**Supplementary Note: Sequential residue changes in a nanobody modelled against a Saccharomycetales ribosomal protein/NADH dehydrogenase domain-containing protein**

The target was a ribosomal protein/NADH dehydrogenase domain-containing protein from Saccharomycetales; the sequence used may be a single domain of it. The binder was a nanobody of 116 residues. Both chains are numbered sequentially from their first residue, so binder numbers do not follow an antibody scheme.

Target sequence: MSKFVIPTALKELRFHLSQTGEASIPVRNFLTKNYPSLKTQSNYKLPILIRESYGIPPTLTARFERGEEVKTSLEGLDEAGVEKALNELLKR

Starting binder sequence: QVQLVESGGGLVRTGGSLRLSCAASGSSVFILTFKWYRQAPGLQREWIATITNEGEIEYASSVEGRFTGSRENEETVYLYLNNLEPEDTAVYYCEVLVLLSWKRYWGQGTQVTVSS

Computed backbone of the complex, before any changes:
Amino acid sequence: MSKFVIPTALKELRFHLSQTGEASIPVRNFLTKNYPSLKTQSNYKLPILIRESYGIPPTLTARFERGEEVKTSLEGLDEAGVEKALNELLKR
Amino acid sequence: QVQLVESGGGLVRTGGSLRLSCAASGSSVFILTFKWYRQAPGLQREWIATITNEGEIEYASSVEGRFTGSRENEETVYLYLNNLEPEDTAVYYCEVLVLLSWKRYWGQGTQVTVSS
């Protein structure tokens, strides 16, 4: 079974996070484990932008058809919470 | 463990061009970000360009329009230096940010010398 179901309406994912910040540890770990699966399950067609800056809190943005964007904070979530937040965005 | 090799430096006349390359080895490693820096004698290291995991490129204003970066594949990037001036003389370095470790690694650098 696929861990992620990537809708065709989804055009881009953007993760913003810190390379060293503690608030971004769960998101960094999530990406380490799941980034390859996300690329594979979208047939390498979904851009997944990973933008790091010093000290920023972690966020996730999804851009859909017609330019609609949905942004959510990942701060305070554990790895499972990050996965749930992503899947909530994917099922819109 | 990641090893970086910069190459392509050399001596060129003012107005000349060079292509620098940065190749990462350690094939099980995913490179998130490549960055180019340079350091002239007696000066601090200067950021020049960032190439993201999806191939987007951002340049420092000092080189925009003259230098062009590209990402050939997951492990190799190029930096094309055009219309070189003596002030571009420096050692050029590549830096990578690695997905698995979230650590940065640097190469040994490649010398670019621009004569008048």

Structures and binding outcomes alike were computed with a model; none was measured. Each trial was compared with the best design so far, called the template.

The modelled site combined a target helix (Arg28, Leu31, Thr32, Tyr35, Lys39) with strand residues Leu17 and Ile48 to Glu52, and loop residues Gln19, Leu46 and Pro47. It was therefore partly greasy and partly charged. In the starting binder, Phe30 of CDR1 packed on target Tyr35. In CDR2, Asn53 hydrogen-bonded to Tyr35 and to the backbone of Ile48 and Ile50, Glu54 formed a salt bridge with Lys39, and Glu56 formed one with Arg51. In CDR3, Leu97 lay against Gln19, Leu99 packed on Leu31, Thr32 and Tyr35, Trp102 sat among Leu17, Arg28 and Leu31, and Arg104 reached Gln19 and Glu52.

Trial 1. Binding was evaluated for p.Phe30Met in CDR1 with p.Asn53Ser in CDR2, which together were predicted to hurt binding. In the template, Phe30 packed on target Tyr35, while the Asn53 side chain hydrogen-bonded to Tyr35 and to the backbone of Ile48 and Ile50. The variant's placement on the target was too uncertain for its contacts to be read. Ser is shorter than Asn and may not have spanned the same hydrogen bonds, but the two changes were not separated. The template was unchanged.

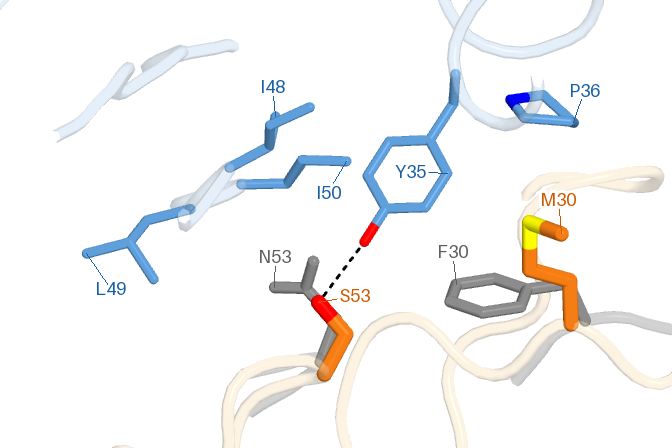
Close-up of p.Phe30Met and p.Asn53Ser near target residues Tyr35, Pro36, Ile48, Leu49 and Ile50, with the old side chains in gray, the new ones in orange and the target's residues in blue. Each close-up shows one of several predicted models, with close polar atoms joined by dashes; the text goes by what most predictions agree on, which may be fewer bonds.

Trial 2. Within the binder, the p.Arg104Met change in CDR3 was predicted to increase affinity for the target. Arg104 had hydrogen-bonded to target Gln19, packed on it and formed a salt bridge with Glu52. Met104 kept only the packing on Gln19. The contacts do not explain why losing a salt bridge and a hydrogen bond should have helped. Met104 was carried into the template.

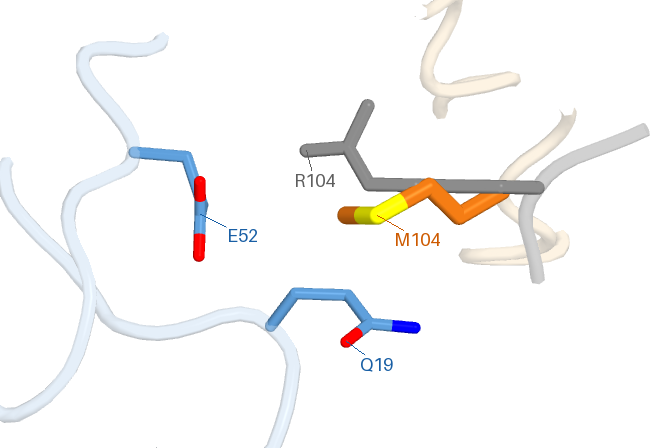
Close-up of p.Arg104Met near target residues Gln19 and Glu52.

Trial 3. With p.Ile31Tyr in CDR1 and p.Asn53Gly in CDR2, this binder was predicted to grip the target far worse. Ile31 had packed on target Tyr35, and Asn53 had supplied hydrogen bonds to Tyr35 and to the backbone of Ile48 and Ile50. No reliable arrangement was predicted for the variant. Gly has no side chain with which to make the bonds of Asn53, which may account for part of the loss; the share due to Tyr31 is unknown. The template stayed as it was.

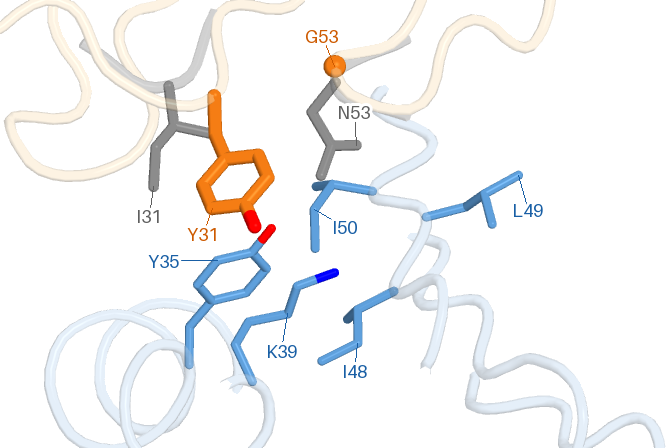
Close-up of p.Ile31Tyr and p.Asn53Gly, with the variant laid onto the earlier design's pose, near target residues Tyr35, Lys39, Ile48, Leu49 and Ile50.

Trial 4. What p.Val98Glu and p.Met104Ser, both in CDR3, did to binding was, by prediction, to strengthen it. Residue 98 had no steady contact with the target as Val or as Glu. At position 104, the packing of Met on target Gln19 gave way to a hydrogen bond from Ser. A small polar side chain may suit the polar Gln19, although this trial alone could not divide the gain between the two changes. Both entered the template.

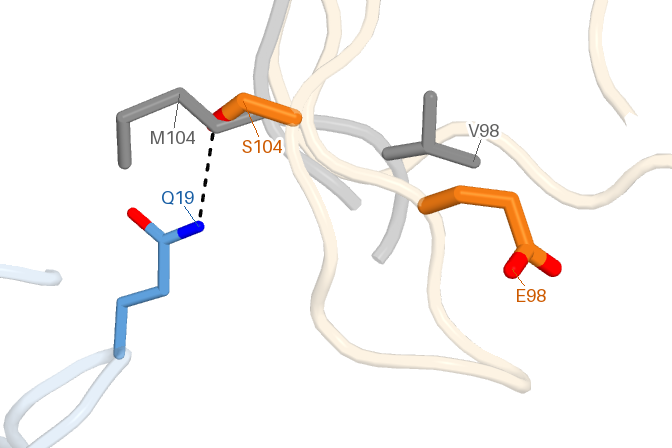
Close-up of p.Met104Ser and p.Val98Glu near target residue Gln19.

Trial 5. In terms of binding the target, p.Trp102Tyr in CDR3 presumably made the binder far inferior to the template. Trp102 had packed on target Leu17, Arg28 and Leu31; its side chain hydrogen-bonded to the backbone of Arg28 and to Thr32, and its own backbone bonded to Gln19. The model could not place the variant with confidence. Tyr is aromatic but smaller than Trp, and probably did not reproduce this combination of packing and hydrogen bonds. Trp102 was retained.

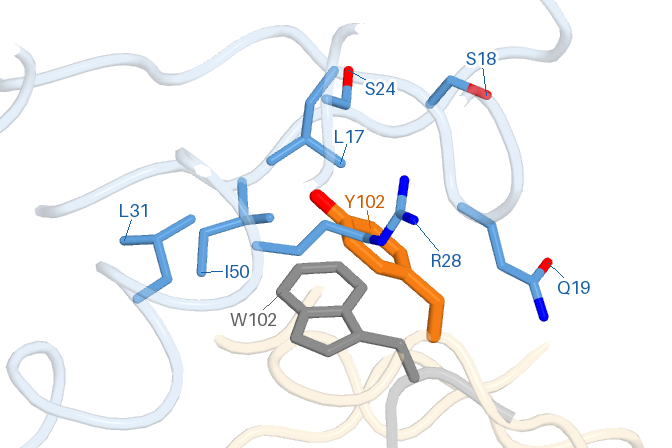
Close-up of p.Trp102Tyr, with the variant laid onto the earlier design's pose, near target residues Leu17, Ser18, Gln19, Ser24, Arg28, Leu31 and Ile50.

Trial 6. Binding was evaluated for the neighboring CDR2 changes p.Asn53Gly and p.Glu54Asp, which were predicted to hurt binding badly. Gly53 made no steady contact, so the hydrogen bonds of Asn53 were gone. Asp54 kept the salt bridge with target Lys39, the bond to the backbone of Ile48 and the packing on Pro47, but no longer packed on Ile48 or Leu49. Phe30 gained packing on Pro36. The loss of side-chain reach at both positions is a likely cause, with the shares unresolved. Neither change was kept.

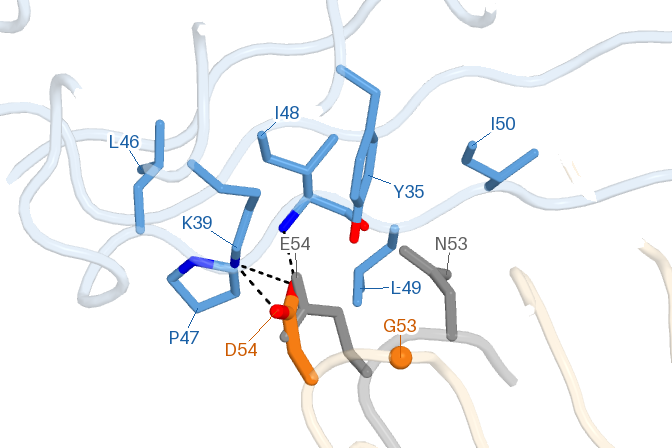
Close-up of p.Glu54Asp and p.Asn53Gly near target residues Tyr35, Lys39, Leu46, Pro47, Ile48, Leu49 and Ile50.

Trial 7. Within the binder, the p.Phe30Lys change in CDR1 and the p.Leu99Gly change in CDR3 were together predicted to decrease affinity for the target greatly. Phe30 had packed on target Tyr35, and Leu99 on Leu31, Thr32 and Tyr35, with a backbone hydrogen bond to Thr32. Neither new residue held a steady contact. Leu100 took over packing on Leu31 and a backbone bond to Thr32, and Ile31 packed on Tyr35, but Asn53 lost its bond to Tyr35 and its packing on Ile50. Removing two greasy side chains from this surface probably cost more than those shifts returned. The template did not change.

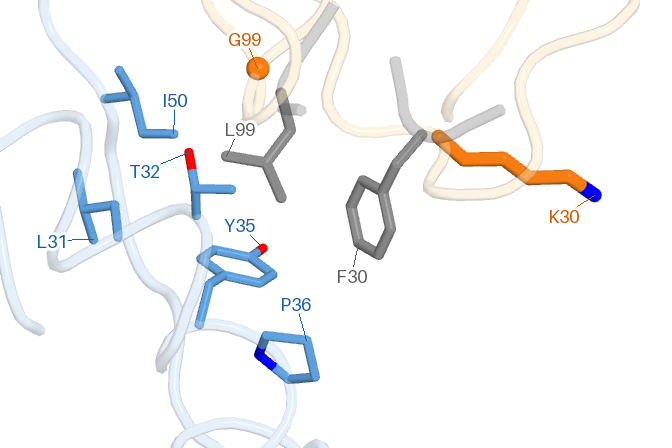
Close-up of p.Leu99Gly and p.Phe30Lys near target residues Leu31, Thr32, Tyr35, Pro36 and Ile50.

Trial 8. With p.Leu32Tyr in CDR1 and p.Ser104Asp in CDR3, this binder was predicted to grip the target worse. Leu32 had only grazed target Ile50, and Tyr32 made no steady contact. Asp104 lost the hydrogen bond of Ser104 to Gln19, keeping only a marginal touch. Elsewhere, Phe30 came away from Tyr35 and Leu99 from Leu31, while binder Glu56 came close to the like-charged target Glu12. That repulsion may have contributed, but the two changes cannot be told apart here. Leu32 and Ser104 remained.

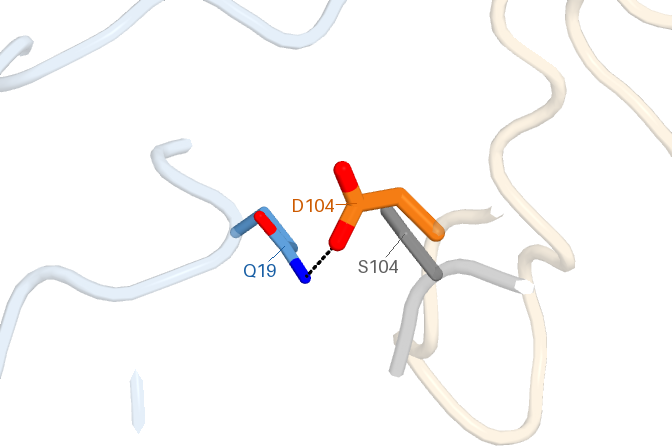
Close-up of p.Ser104Asp near target residue Gln19.

Trial 9. What p.Ser104Ala in CDR3 did to binding was, by prediction, to weaken it. Ser104 had hydrogen-bonded to target Gln19, whereas Ala104 made only slight contact with it. Trp102 gained packing on Ile50, without a net benefit. Ala is close to Ser in size but lacks the hydroxyl, so the missing hydrogen bond is the likeliest reason. Ser104 stayed in the template.

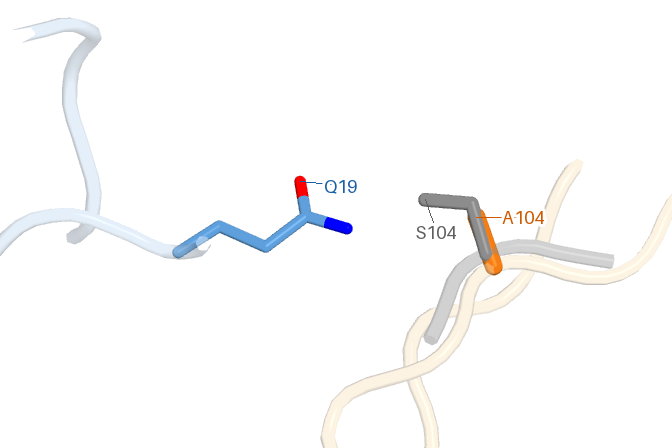
Close-up of p.Ser104Ala near target residue Gln19.

Trial 10. In terms of binding the target, p.Glu54Asp in CDR2 presumably made the binder far inferior to the template. Glu54 had bridged target Lys39, bonded to the backbone of Ile48 and packed on Pro47, Ile48 and Leu49. Asp54 instead bridged Arg51 and packed only on Leu49. Asn53 also lost its bond to the backbone of Ile50 and its packing there. Asp carries the same charge on a shorter side chain, so length, rather than charge alone, probably mattered. Glu54 was retained.

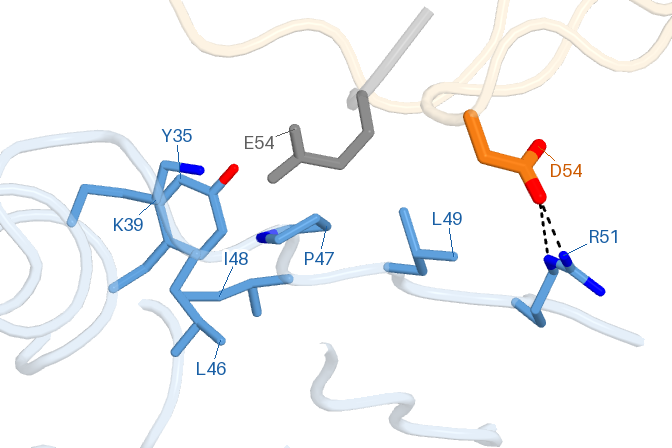
Close-up of p.Glu54Asp near target residues Tyr35, Lys39, Leu46, Pro47, Ile48, Leu49 and Arg51.

Trial 11. Binding was evaluated for p.Glu98Asp and p.Trp102Phe, both in CDR3, which were predicted to hurt binding severely. Residue 98 lacked a steady contact before and after. Phe102 still packed on target Leu17 and Arg28 and kept its backbone bond to Gln19, but lost packing on Leu31 and the side-chain bonds to Thr32 and to the backbone of Arg28. Phe has no polar group to replace those bonds, a plausible reason for the drop. The template was unaltered.

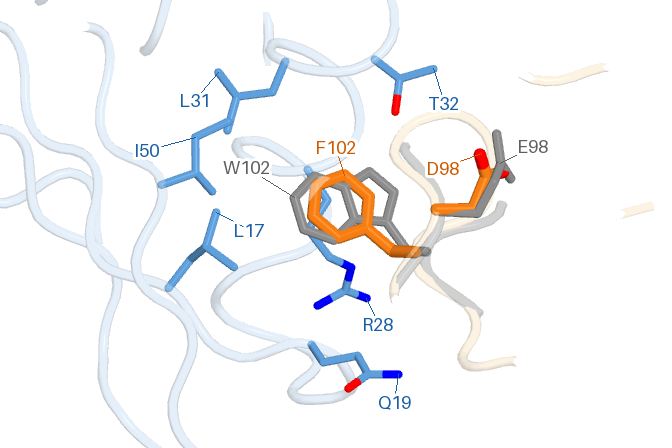
Close-up of p.Trp102Phe and p.Glu98Asp near target residues Leu17, Gln19, Arg28, Leu31, Thr32 and Ile50.

Trial 12. Within the binder, the p.Leu32Trp change in CDR1 was predicted to decrease affinity for the target. The light touch of Leu32 on target Ile50 disappeared, and Trp32 found no steady contact. Packing on Thr32 passed from Leu99 to Leu100. The larger ring system may simply have been too bulky for this spot. Leu32 was kept.

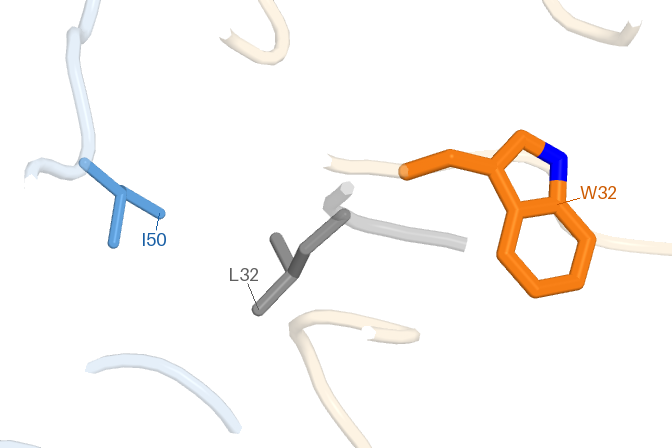
Close-up of p.Leu32Trp near target residue Ile50.

Trial 13. With p.Trp102Thr in CDR3, this binder was predicted to grip the target far worse. The change replaced the large aromatic side chain among target Leu17, Arg28 and Leu31 with a small polar one, and the resulting arrangement could not be predicted reliably. Thr can form hydrogen bonds, but it is probably too small to supply the packing of Trp. The template stood.

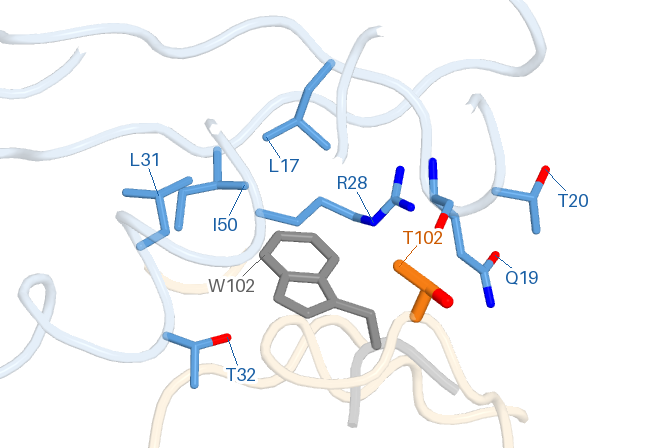
Close-up of p.Trp102Thr, with the variant laid onto the earlier design's pose, near target residues Leu17, Gln19, Thr20, Arg28, Leu31, Thr32 and Ile50.

Trial 14. What p.Trp102Phe and p.Lys103Tyr, adjacent in CDR3, did to binding was, by prediction, to weaken it greatly. Lys103 had made only a fleeting contact with target Gln19, whereas Trp102 was heavily engaged. The variant's pose was too uncertain to show which contacts survived. Loss of the polar part of Trp102 may again have contributed, but the effect of Tyr103 was not isolated. Neither change was adopted.

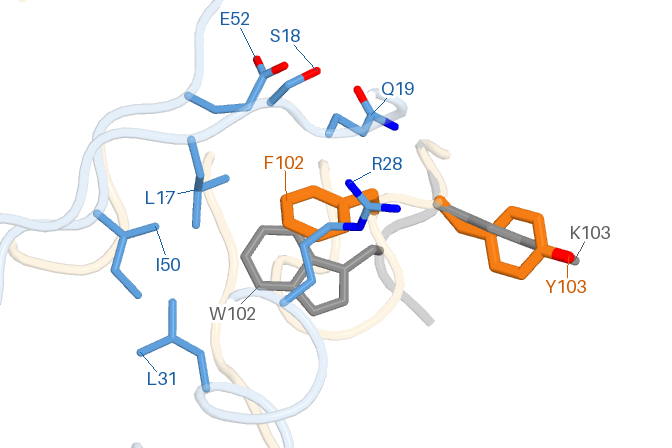
Close-up of p.Trp102Phe and p.Lys103Tyr, with the variant laid onto the earlier design's pose, near target residues Leu17, Ser18, Gln19, Arg28, Leu31, Ile50 and Glu52.

Trial 15. In terms of binding the target, p.Leu100Gln and p.Trp102Glu, both in CDR3, presumably made the binder far inferior to the template. Gln100 packed on target Thr32, and Glu102 formed a salt bridge with Arg28. However, packing on Leu17 and Leu31 was lost, as were the hydrogen bonds of Trp102 and the backbone bond of Leu99 to Thr32. One new salt bridge probably did not repay the loss of a large aromatic side chain. The template was left alone.

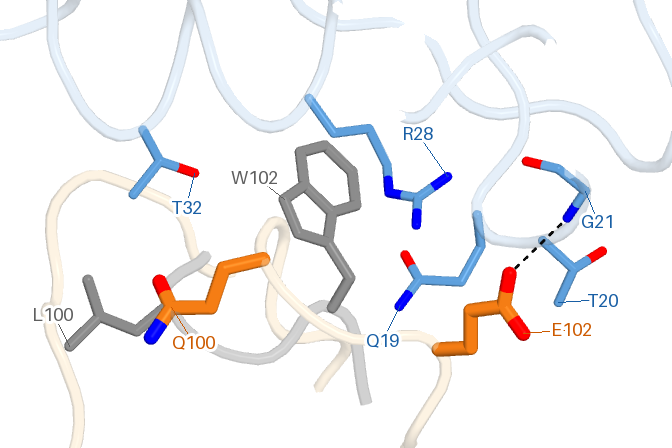
Close-up of p.Trp102Glu and p.Leu100Gln, with the old binder laid onto the new pose, near target residues Gln19, Thr20, Gly21, Arg28 and Thr32.

Trial 16. Binding was evaluated for p.Ser101Asn and p.Trp102Phe in CDR3, which were predicted to hurt binding strongly. Residue 101 had no steady contact in either form. Phe102 kept its packing on target Leu17, Arg28 and Leu31 and its backbone bond to Gln19; what vanished were the side-chain bonds to Thr32 and to the backbone of Arg28. Those bonds are therefore the likeliest loss, though Asn101 may have played a part. Trp102 remained.

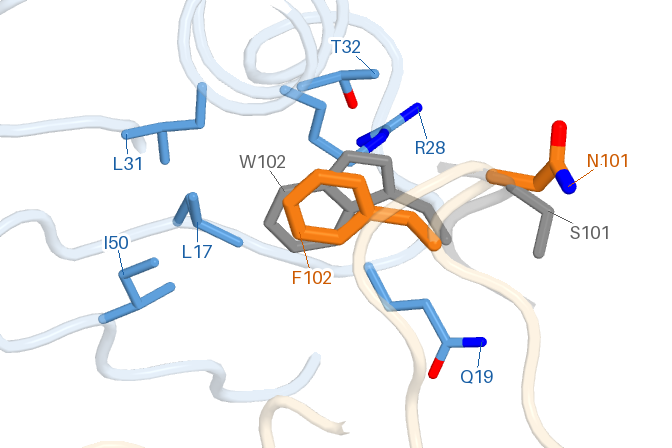
Close-up of p.Trp102Phe and p.Ser101Asn near target residues Leu17, Gln19, Arg28, Leu31, Thr32 and Ile50.

Trial 17. Within the binder, the p.Leu32Val change in CDR1 and the p.Ile57Thr change in CDR2 were together predicted to increase affinity for the target. Val32 packed on target Ile50, which Leu32 had only grazed. Residue 57 had no steady contact before or after. A compact greasy side chain may suit Ile50, but the gain cannot be assigned to Val32 alone. Both changes joined the template.

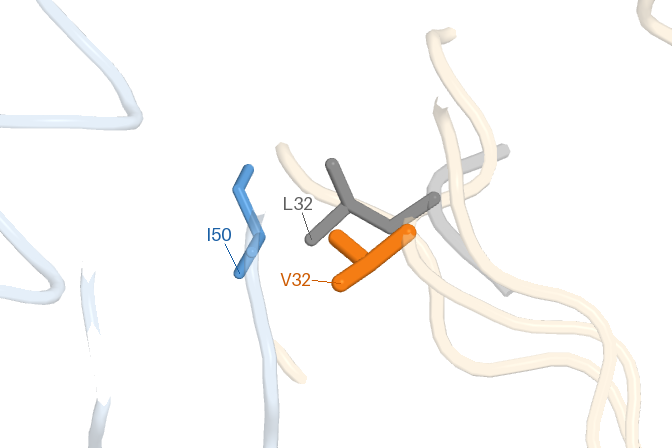
Close-up of p.Leu32Val near target residue Ile50.

This last template was the overall best, predicted to bind far better than the starting binder. It differed from the start by p.Leu32Val, p.Ile57Thr, p.Val98Glu and p.Arg104Ser, and its modelled interface was confident.

Final binder sequence: QVQLVESGGGLVRTGGSLRLSCAASGSSVFIVTFKWYRQAPGLQREWIATITNEGETEYASSVEGRFTGSRENEETVYLYLNNLEPEDTAVYYCEVLELLSWKSYWGQGTQVTVSS

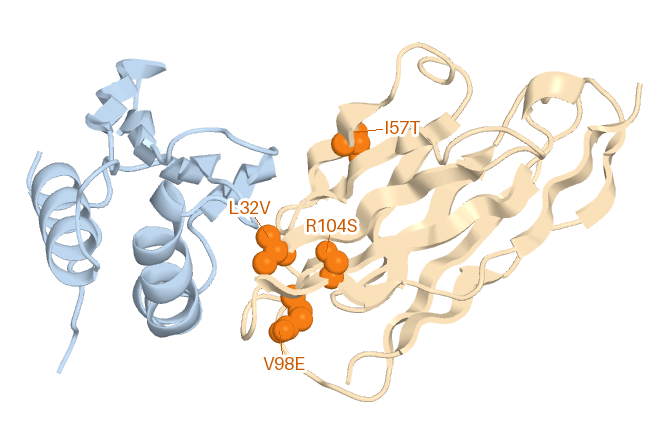
The whole final complex, with the target in pale blue, the binder in pale orange and the side chains that differ from the start as orange spheres.

What this target wants from a binder can be stated only as what the predictions favored. The firmest preference was for Trp at binder position 102, which combined packing on target Leu17, Arg28 and Leu31 with hydrogen bonds. Tyr and Thr alone were predicted far worse, as were Phe and Glu in combination with other changes. Packing without the side-chain hydrogen bonds, or a charge facing Arg28, did not appear sufficient.

Position 54 favored Glu, whose length and negative charge served Lys39 and the strand beside it; the shorter Asp was costly even alone. Asn53 appeared valuable for its hydrogen bonds, although Ser and Gly were tried there only alongside other changes. With the same reservation, greasy side chains seemed preferable at positions 30 and 99, against Tyr35 and the helix.

Position 104 favored a small side chain able to hydrogen-bond to Gln19. Ser was predicted better than Ala in a direct comparison, while Asp was tested only in a pair. At position 32, compact Val was favored beside Ile50, but only together with Thr57; bulky Trp was unfavorable alone, and Tyr in a pair. Glu56, Lys35 and Leu97 also contacted the target in the final model but were never varied, so their importance remains an inference.